Target, the ribonuclease H1-like protein of Pelmatolapia mariae: MEGAEDLFTDACCFRDEKEGLKAGYAVVSKRGEQLEVIKAAKLEGQQSAQRAEVIALIEALKYAQGKKINIYTDSAYAFGAAHVELGQWKRAGFLTTNQQPIKHEKEMKALEEALEGPLEVAIIKCKGHDDSATWVARGNRAADEAAS

Starting design, a 73-residue minibinder: QTEEELLRFARESSELMSEAGDGDQLVLYISNEEDEVRFKIIFDSEDGGEPKEYSFRAPRAFRALLRALRRSR

Structure prediction before any mutation:
């Protein structure tokens, strides 16, 4: 999407010997050649990689309110969640292929609300494990530092 | 009739997502203009096939109707 700011989301999750499972997330903006951390935080409550991925997307969408933004994610889970919540396909009975209980209900409600905020947004599911893109590696390091 | 278009978009977009592999690119586009909502899904295959695109447009009030449908049951 031309003229839009580019945001990158990232999440991490690891096991800490003292505190158990720990997760964090980050939202990083690319402006020209410079990267800026918009938000980075440790998860509150349940520690989950999938929850962190969705929360990163929610925070990126909140930043995008009233704006034109591209949001890059390599998370199939977060991308699928946005699709499901966009028009609440499952809850309205439009999709019949998934019968599982709704995980992370609070986050899914927050995601649905956040999707209404931007003027225009493109959520881009990109290839995971691509170590050739320096912007991804730089964003990933920033997220790791913030999560520490 | 708008409901039928939404059902078609939901079904078509779900099928595209199920077809996409890790190397393929998917874009979920959302426009929240004052009077109109637009959804678009774009699929671009890593293997160089033709890109696929589906879209949906409705008056902005339609999203409020979707929320009401959820609560009606």
């Amino acid at each position: 999407m031309e003229g839009a700011e580019d945001l990158f989301t990232d999440a991490c999750c690891f096991r800490d010997e003292k505190e158990g499972l720990k997760a964090g997330y980050a939202v990083v903006s690319k402006r020209g050649e410079q990267l800026e951390v918009i938000k980075a935080a440790k998860l509150e409550g349940q520690q989950s990689a999938q929850r962190a991925e969705v929360i990163a997307l929610i925070e990126a969408l909140k930043y995008a309110q009233g704006k034109k933004i591209n949001i890059y994610t390599d998370s199939a889970y977060a991308f699928g969640a946005a699709h499901v919540e966009l028009g609440q396909w499952k809850r309205a009975g439009f999709l019949t292929t998934n019968q599982q209980p709704i995980k992370h209900e609070k986050e899914m409600k927050a995601l649905e609300e956040a999707l209404e905020g931007p003027l225009e947004v493109a959520i881009i599911k990109c290839k995971g494990h691509d170590d050739s893109a320096t912007w991804v590696a730089r964003g990933n390091r920033a997220a790791d530092e913030a999560a520490s | 009739q708008t409901e039928e278009e939404l059902l078609r978009f939901a079904r078509e977009s779900s099928e595209l997502m199920s077809e996409a592999g890790d190397g393929d690119q998917l874009v979920l586009y959302i426009s929240n203009e004052e009077d109109e909502v637009r959804f678009k899904i774009i699929f671009d295959s890593e293997d160089g096939g033709e890109p696929k695109e589906y879209s949906f447009r409705a008056p902005r009030a339609f999203r409020a109707l979707l929320r009401a449908l959820r609560r009606s049951r």

The site combined an exposed strand of the target, E120 to C126, with a neighboring helix bearing F79, H83 and L86. In the starting design, the binder's first strand paired with the target's through backbone hydrogen bonds from L26, L28 and I30. Its first helix lay against the target's H83, W89 and F94, and its second reached the target's E116. All structures and binding outcomes here were computed, not measured.

## Mutant 1: L28K/I30L

L28K/I30L was predicted to bind far more weakly than the starting design, the initial running best. The binder's L28 had rested against the target's F79, A82, H83 and L86, and I30 against L86, L115 and V121. The mutant could not be placed reliably. Burying a charged lysine probably cost more than exchanging isoleucine for leucine, though the edits were not separated.

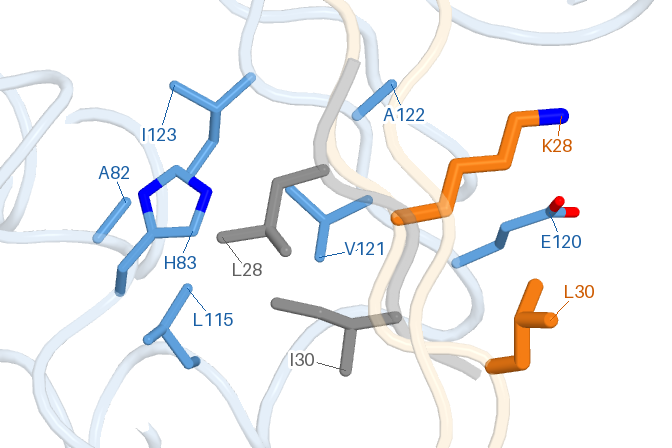
L28K/I30L near the target's A82, H83, L115 and V121, with old side chains gray, new ones orange and target residues blue. Here and below, any dashes link polar atoms that lie close in one sampled model; the text counts only contacts that most of the models share.

## Mutant 2: L7G/I30P

L7G/I30P also gave much weaker predicted binding, with no dependable model of the complex. Glycine removed the side chain that had met the target's F94. Proline, lacking an amide hydrogen, may have disrupted the binder's backbone pairing with the target's V121.

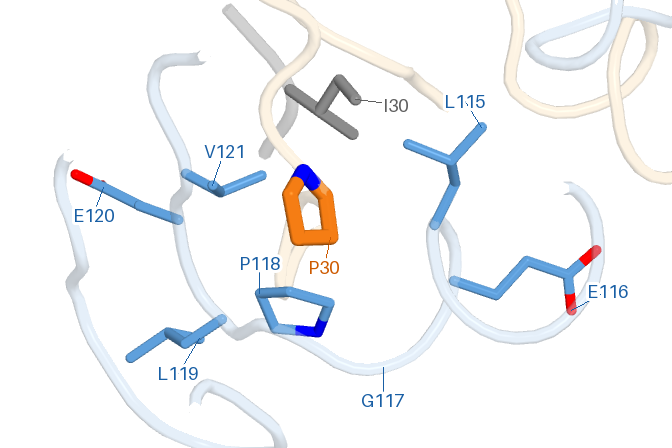
I30P, laid onto the earlier pose, near the target's L115, E120 and V121.

## Mutant 3: A10Y/N32F/I41L

A10Y/N32F/I41L was predicted to bind about as tightly as the running best. In a shifted pose, the binder's Y10 met the target's H83 and G87 instead of W89, and L41 reached F79. F32 lay against the target's W89 and E116 but gave up asparagine's hydrogen bonds to the backbone of L115 and P118. Gains and losses may have balanced.

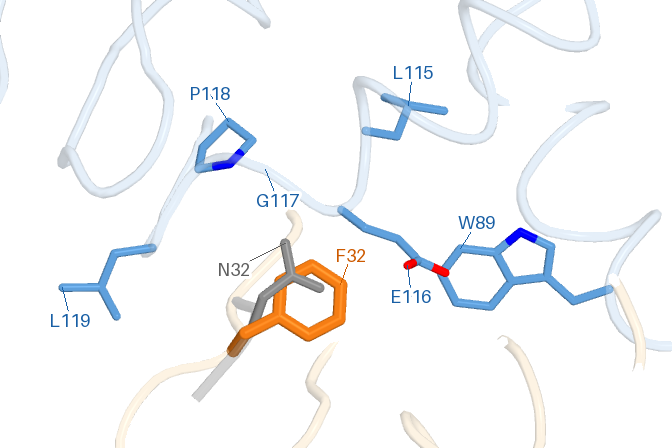
N32F beside the target's W89, L115, E116 and P118.

## Mutant 4: A10Y/N32F/R63L

With A10Y/N32F/R63L, predicted binding was essentially unchanged. Y10 again met the target's H83 and G87, and F32 kept the backbone bond to L119. Leucine at binder position 63 lost arginine's salt bridge to the target's E116 and its hydrogen bond to L86, suggesting that these were dispensable or offset here.

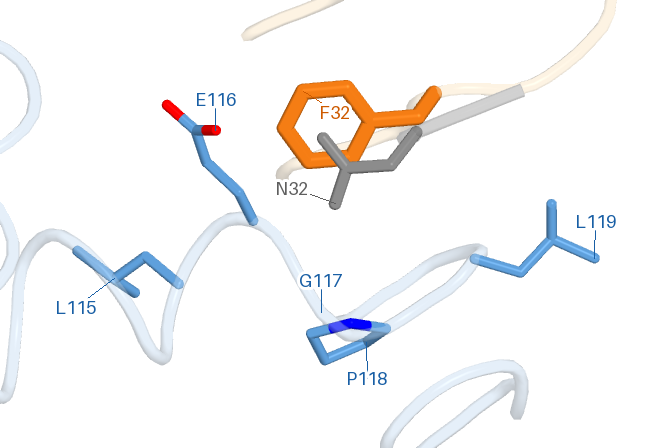
N32F beside the target's loop approach, L115 to L119.

## Mutant 5: V27W/R67K

V27W/R67K made no appreciable difference to predicted binding. The binder's V27 had touched the target's A122 and I124, whereas the larger tryptophan touched only I124. K67 retained the positive charge and the salt bridge to the target's E116.

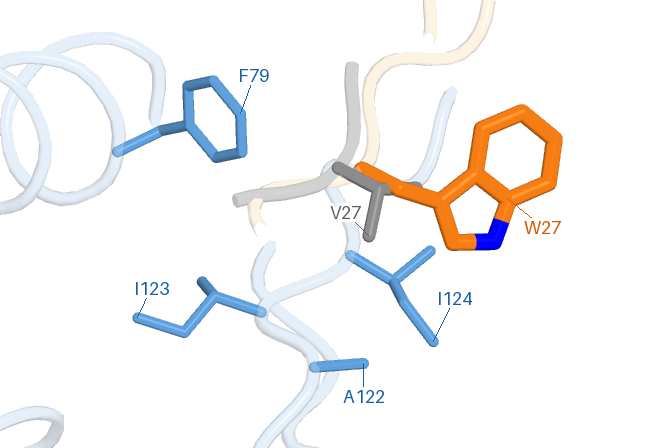
V27W near the target's A122 and I124.

## Mutant 6: E3L/L6F/A10Y

E3L/L6F/A10Y was predicted to bind on a par with the running best. Binder position 3 had no lasting contact before or after. F6 met the target's L86 and G87 where leucine had met W89 and F94, and Y10 covered H83, V84 and G87. The first helix seemed to have traded one patch for another.

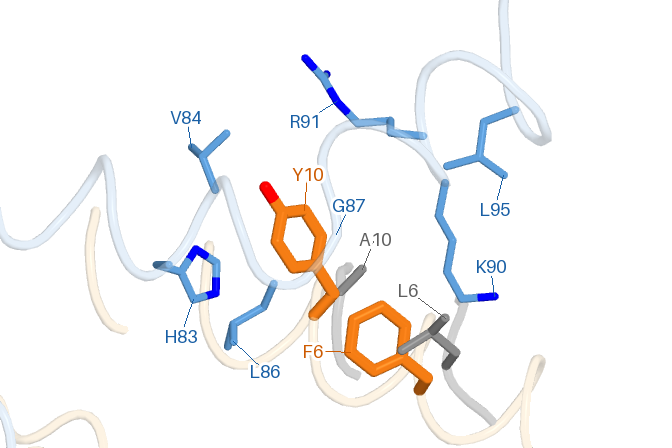
A10Y and L6F near the target's H83, V84, L86 and G87.

## Mutant 7: D22L/R63Q/L66F

D22L/R63Q/L66F was predicted to bind more weakly. The binder's D22 had grazed the target's K127, R63 had bonded to E116 and L86, and L66 had touched G87. None of the replacements held a contact. The pose moved, and the binder's L6, F9 and A10 left the target's W89. Because mutant 4 had tolerated losing R63, that loss alone was an unlikely explanation.

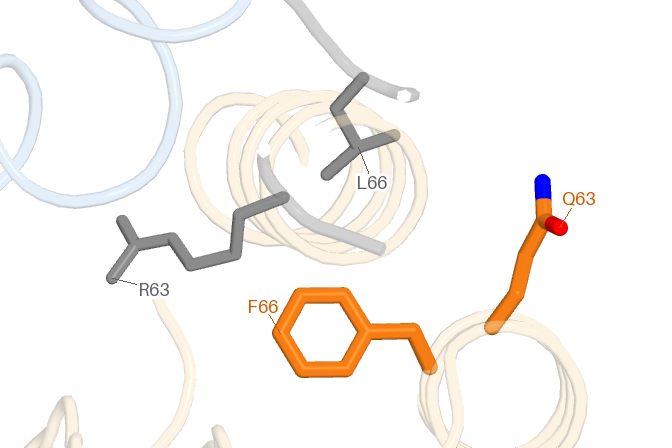
R63Q/L66F, with the old binder laid onto the new pose and no target residue near enough to draw.

## Mutant 8: Y29F/S31R/R60Q

Predicted binding held level with Y29F/S31R/R60Q. The binder's F29 still lay against the target's M1 and E120 but lacked the hydroxyl that had bonded to E120. R31 formed a salt bridge to that glutamate, perhaps compensating. Q60 lost only a marginal contact with the target's E116.

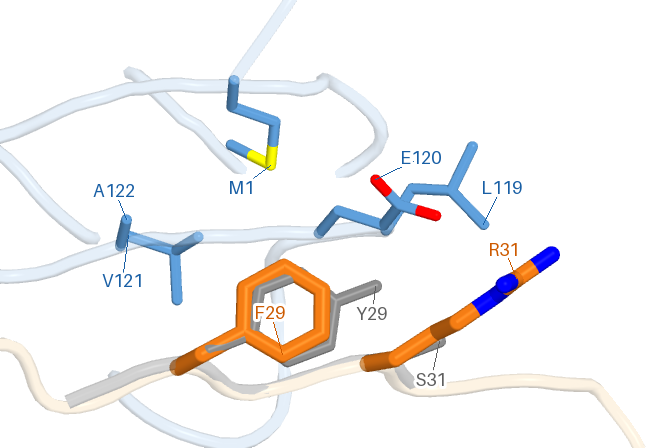
Y29F and S31R near the target's M1 and E120.

## Mutant 9: L26W/L28P

L26W/L28P was predicted to bind far more weakly and yielded no trustworthy pose. Both leucines had touched the target's F79 while their backbones paired with K125 and I123. Tryptophan may have crowded the seam, and proline could not donate a backbone hydrogen bond.

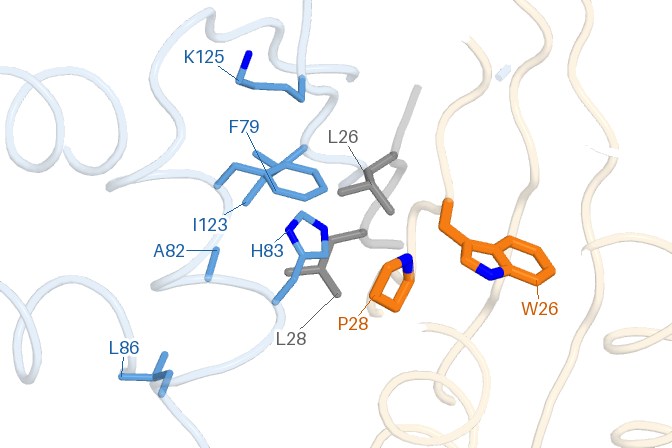
L28P and L26W near the target's F79, H83, I123 and K125.

## Mutant 10: D22E/L28P

D22E/L28P sharply reduced predicted binding, again leaving the placement uncertain. D22E conserved the charge of a binder loop residue that scarcely reached the target's K127, making proline the likelier cause. Every mutant that replaced L28 had fared similarly, consistent with a need for both its hydrophobic side chain and its pairing with the target's I123.

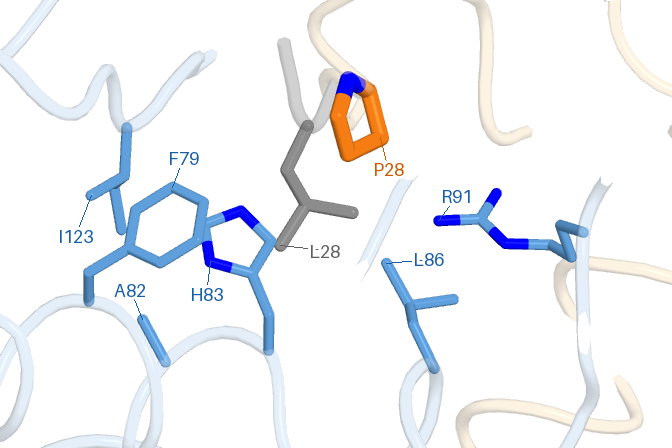
L28P near the target's F79, A82, H83, L86 and I123.

## Mutant 11: F9W/A10Y

F9W/A10Y was predicted to bind more tightly and became the running best. Both binder positions had touched the target's W89. Now W9 lay against H83 and L86, and Y10 against H83, V84 and G87. Broad rings plausibly suited this helix face, where glycine leaves room for close approach. A10Y had brought no net gain in other combinations, which pointed to tryptophan or the pair, but F9W was never tested alone.

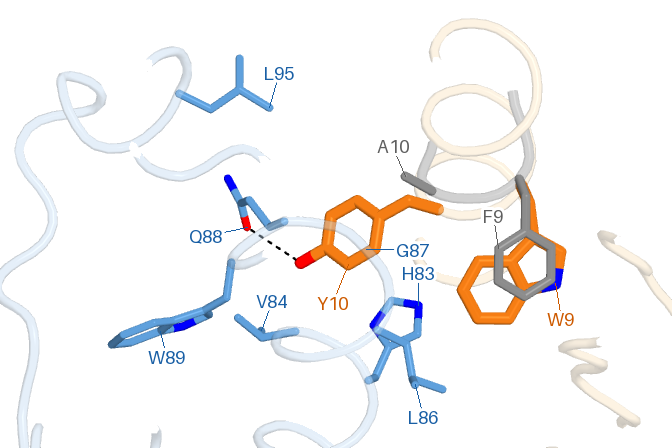
A10Y and F9W near the target's H83, V84, L86 and G87.

## Mutant 12: S31N/R70M

Made on this new background, S31N/R70M was predicted to bind more weakly. The binder's N31 gained a hydrogen bond to the target's E120, but M70 exchanged arginine's salt bridge to E112 for contact with Q88. W9 also left the target's L86, and Y10 left G87. The lost charge pair and disturbed ring packing may have outweighed the new bond.

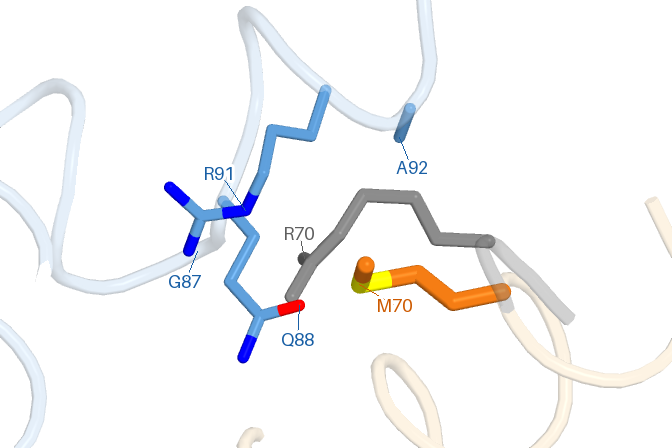
R70M, with the old binder laid onto the new pose, near the target's G87, Q88 and R91.

## Mutant 13: D24E/F39L

D24E/F39L lowered predicted affinity as well. Binder position 24 lost a faint contact with the target's K125, while L39 touched L86 just as phenylalanine had. The contacts offered no clear explanation.

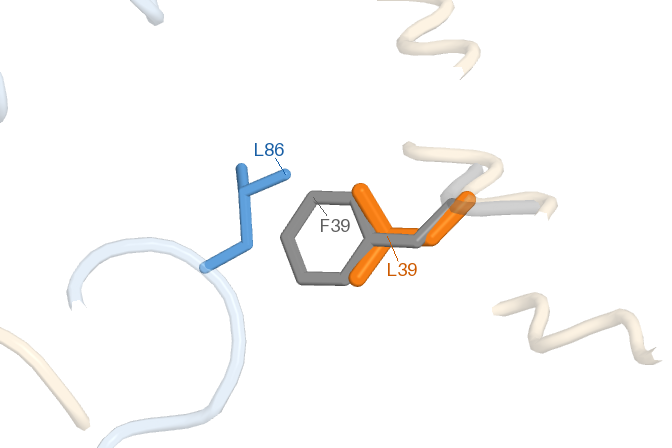
F39L beside the target's L86.

## Mutant 14: G21K/N32F/F43V

G21K/N32F/F43V was predicted to bind more tightly and was carried forward as the running best. Binder positions 21 and 43 had no persistent target contact before or after. F32 again gave up asparagine's side-chain bonds, keeping contact with the target's E116 and the backbone bond to L119. Elsewhere, the binder's E3 gained a backbone hydrogen bond with the target's W89, W9 reached G87, and L28 packed against I123. The fit may have improved indirectly. No single edit could be credited, and earlier N32F mutants had shown no gain.

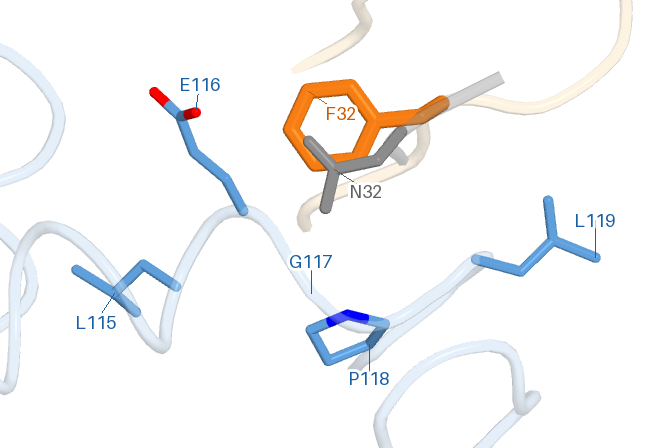
N32F near the target's L115, E116, P118 and L119.

## Mutant 15: M17Y/R70F

M17Y/R70F was predicted to bind more weakly than the running best. The binder's Y17 kept contact with the target's F79, exchanged H83 for G80, and bonded to the backbone of A76. R70 had formed salt bridges with the target's E112 and E116, bonded to the backbone of E85 and L86, and touched W89. F70 did none of this. Together with mutant 12, this suggested that the acidic patch favored arginine over a nonpolar side chain, although neither mutant isolated the change.

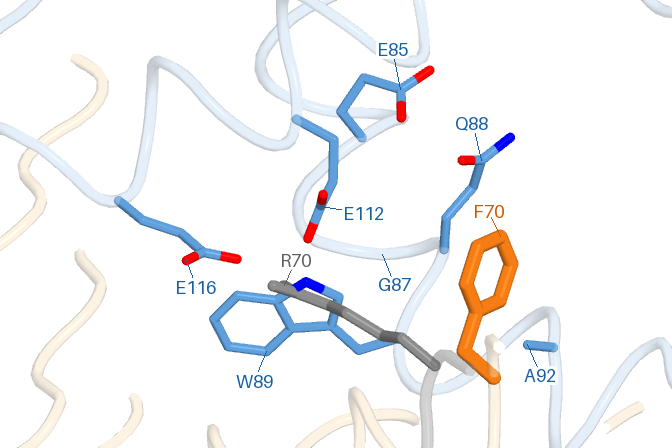
R70F near the target's E85, W89, E112 and E116.

## Mutant 16: L6I/E33D

Weaker binding was also predicted for L6I/E33D. The binder's L6 had packed against the target's G87 and W89, but isoleucine, which branches nearer the backbone, only brushed L86 and G87. D33 lost glutamate's salt bridge to the target's K68 and its contact with L119, probably because it was too short. Either edit could have contributed.

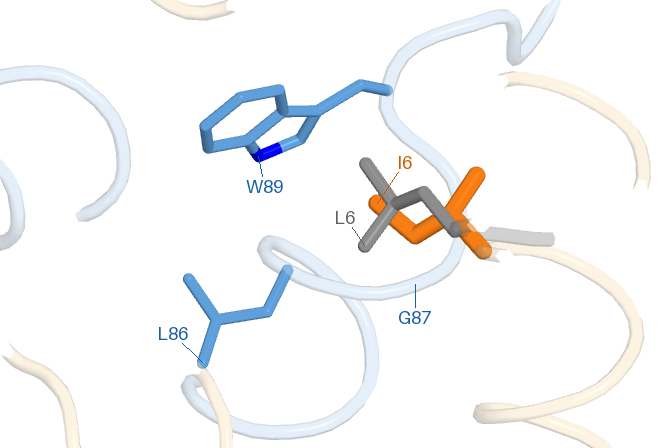
L6I near the target's L86, G87 and W89.

## The resulting design

The overall best was mutant 14, carrying F9W/A10Y/G21K/N32F/F43V. Its interface was modeled with confidence, and it was predicted to bind more tightly than the starting design.

Final sequence: QTEEELLRWYRESSELMSEAKDGDQLVLYISFEEDEVRFKIIVDSEDGGEPKEYSFRAPRAFRALLRALRRSR

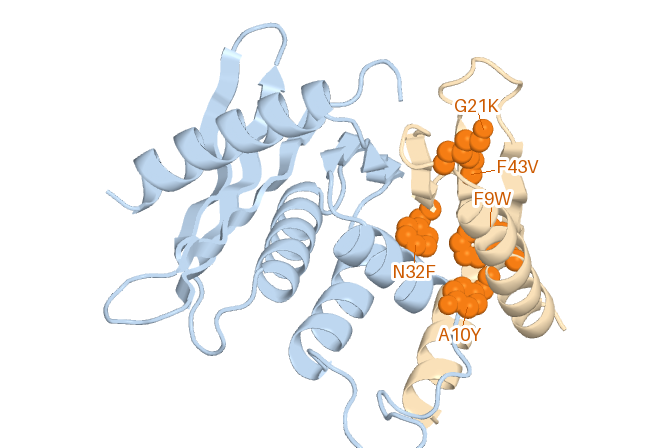
The whole final complex, with the target pale blue, the binder pale orange and side chains that differ from the start as orange spheres.

## What the target wants

The predictions favored an intact binder strand paired with the target's V121, I123 and K125, with hydrophobic L26, L28 and I30 covering the patch around F79 and L86. They also favored the aromatic pair W9 and Y10 against the target's H83 to G87, with leucine at binder position 6 beside W89. At the margins, they favored long charged side chains on the binder: R70 toward the target's E112 and E116, and E33 toward K68. Binder positions 27, 29 and 32 appeared more accommodating.

The largest predicted losses accompanied proline at binder position 28 or 30, or lysine at 28. Nonpolar replacements at 70 and shorter side chains at 33 or 39 were also disfavored, with less certainty, since each came with another edit.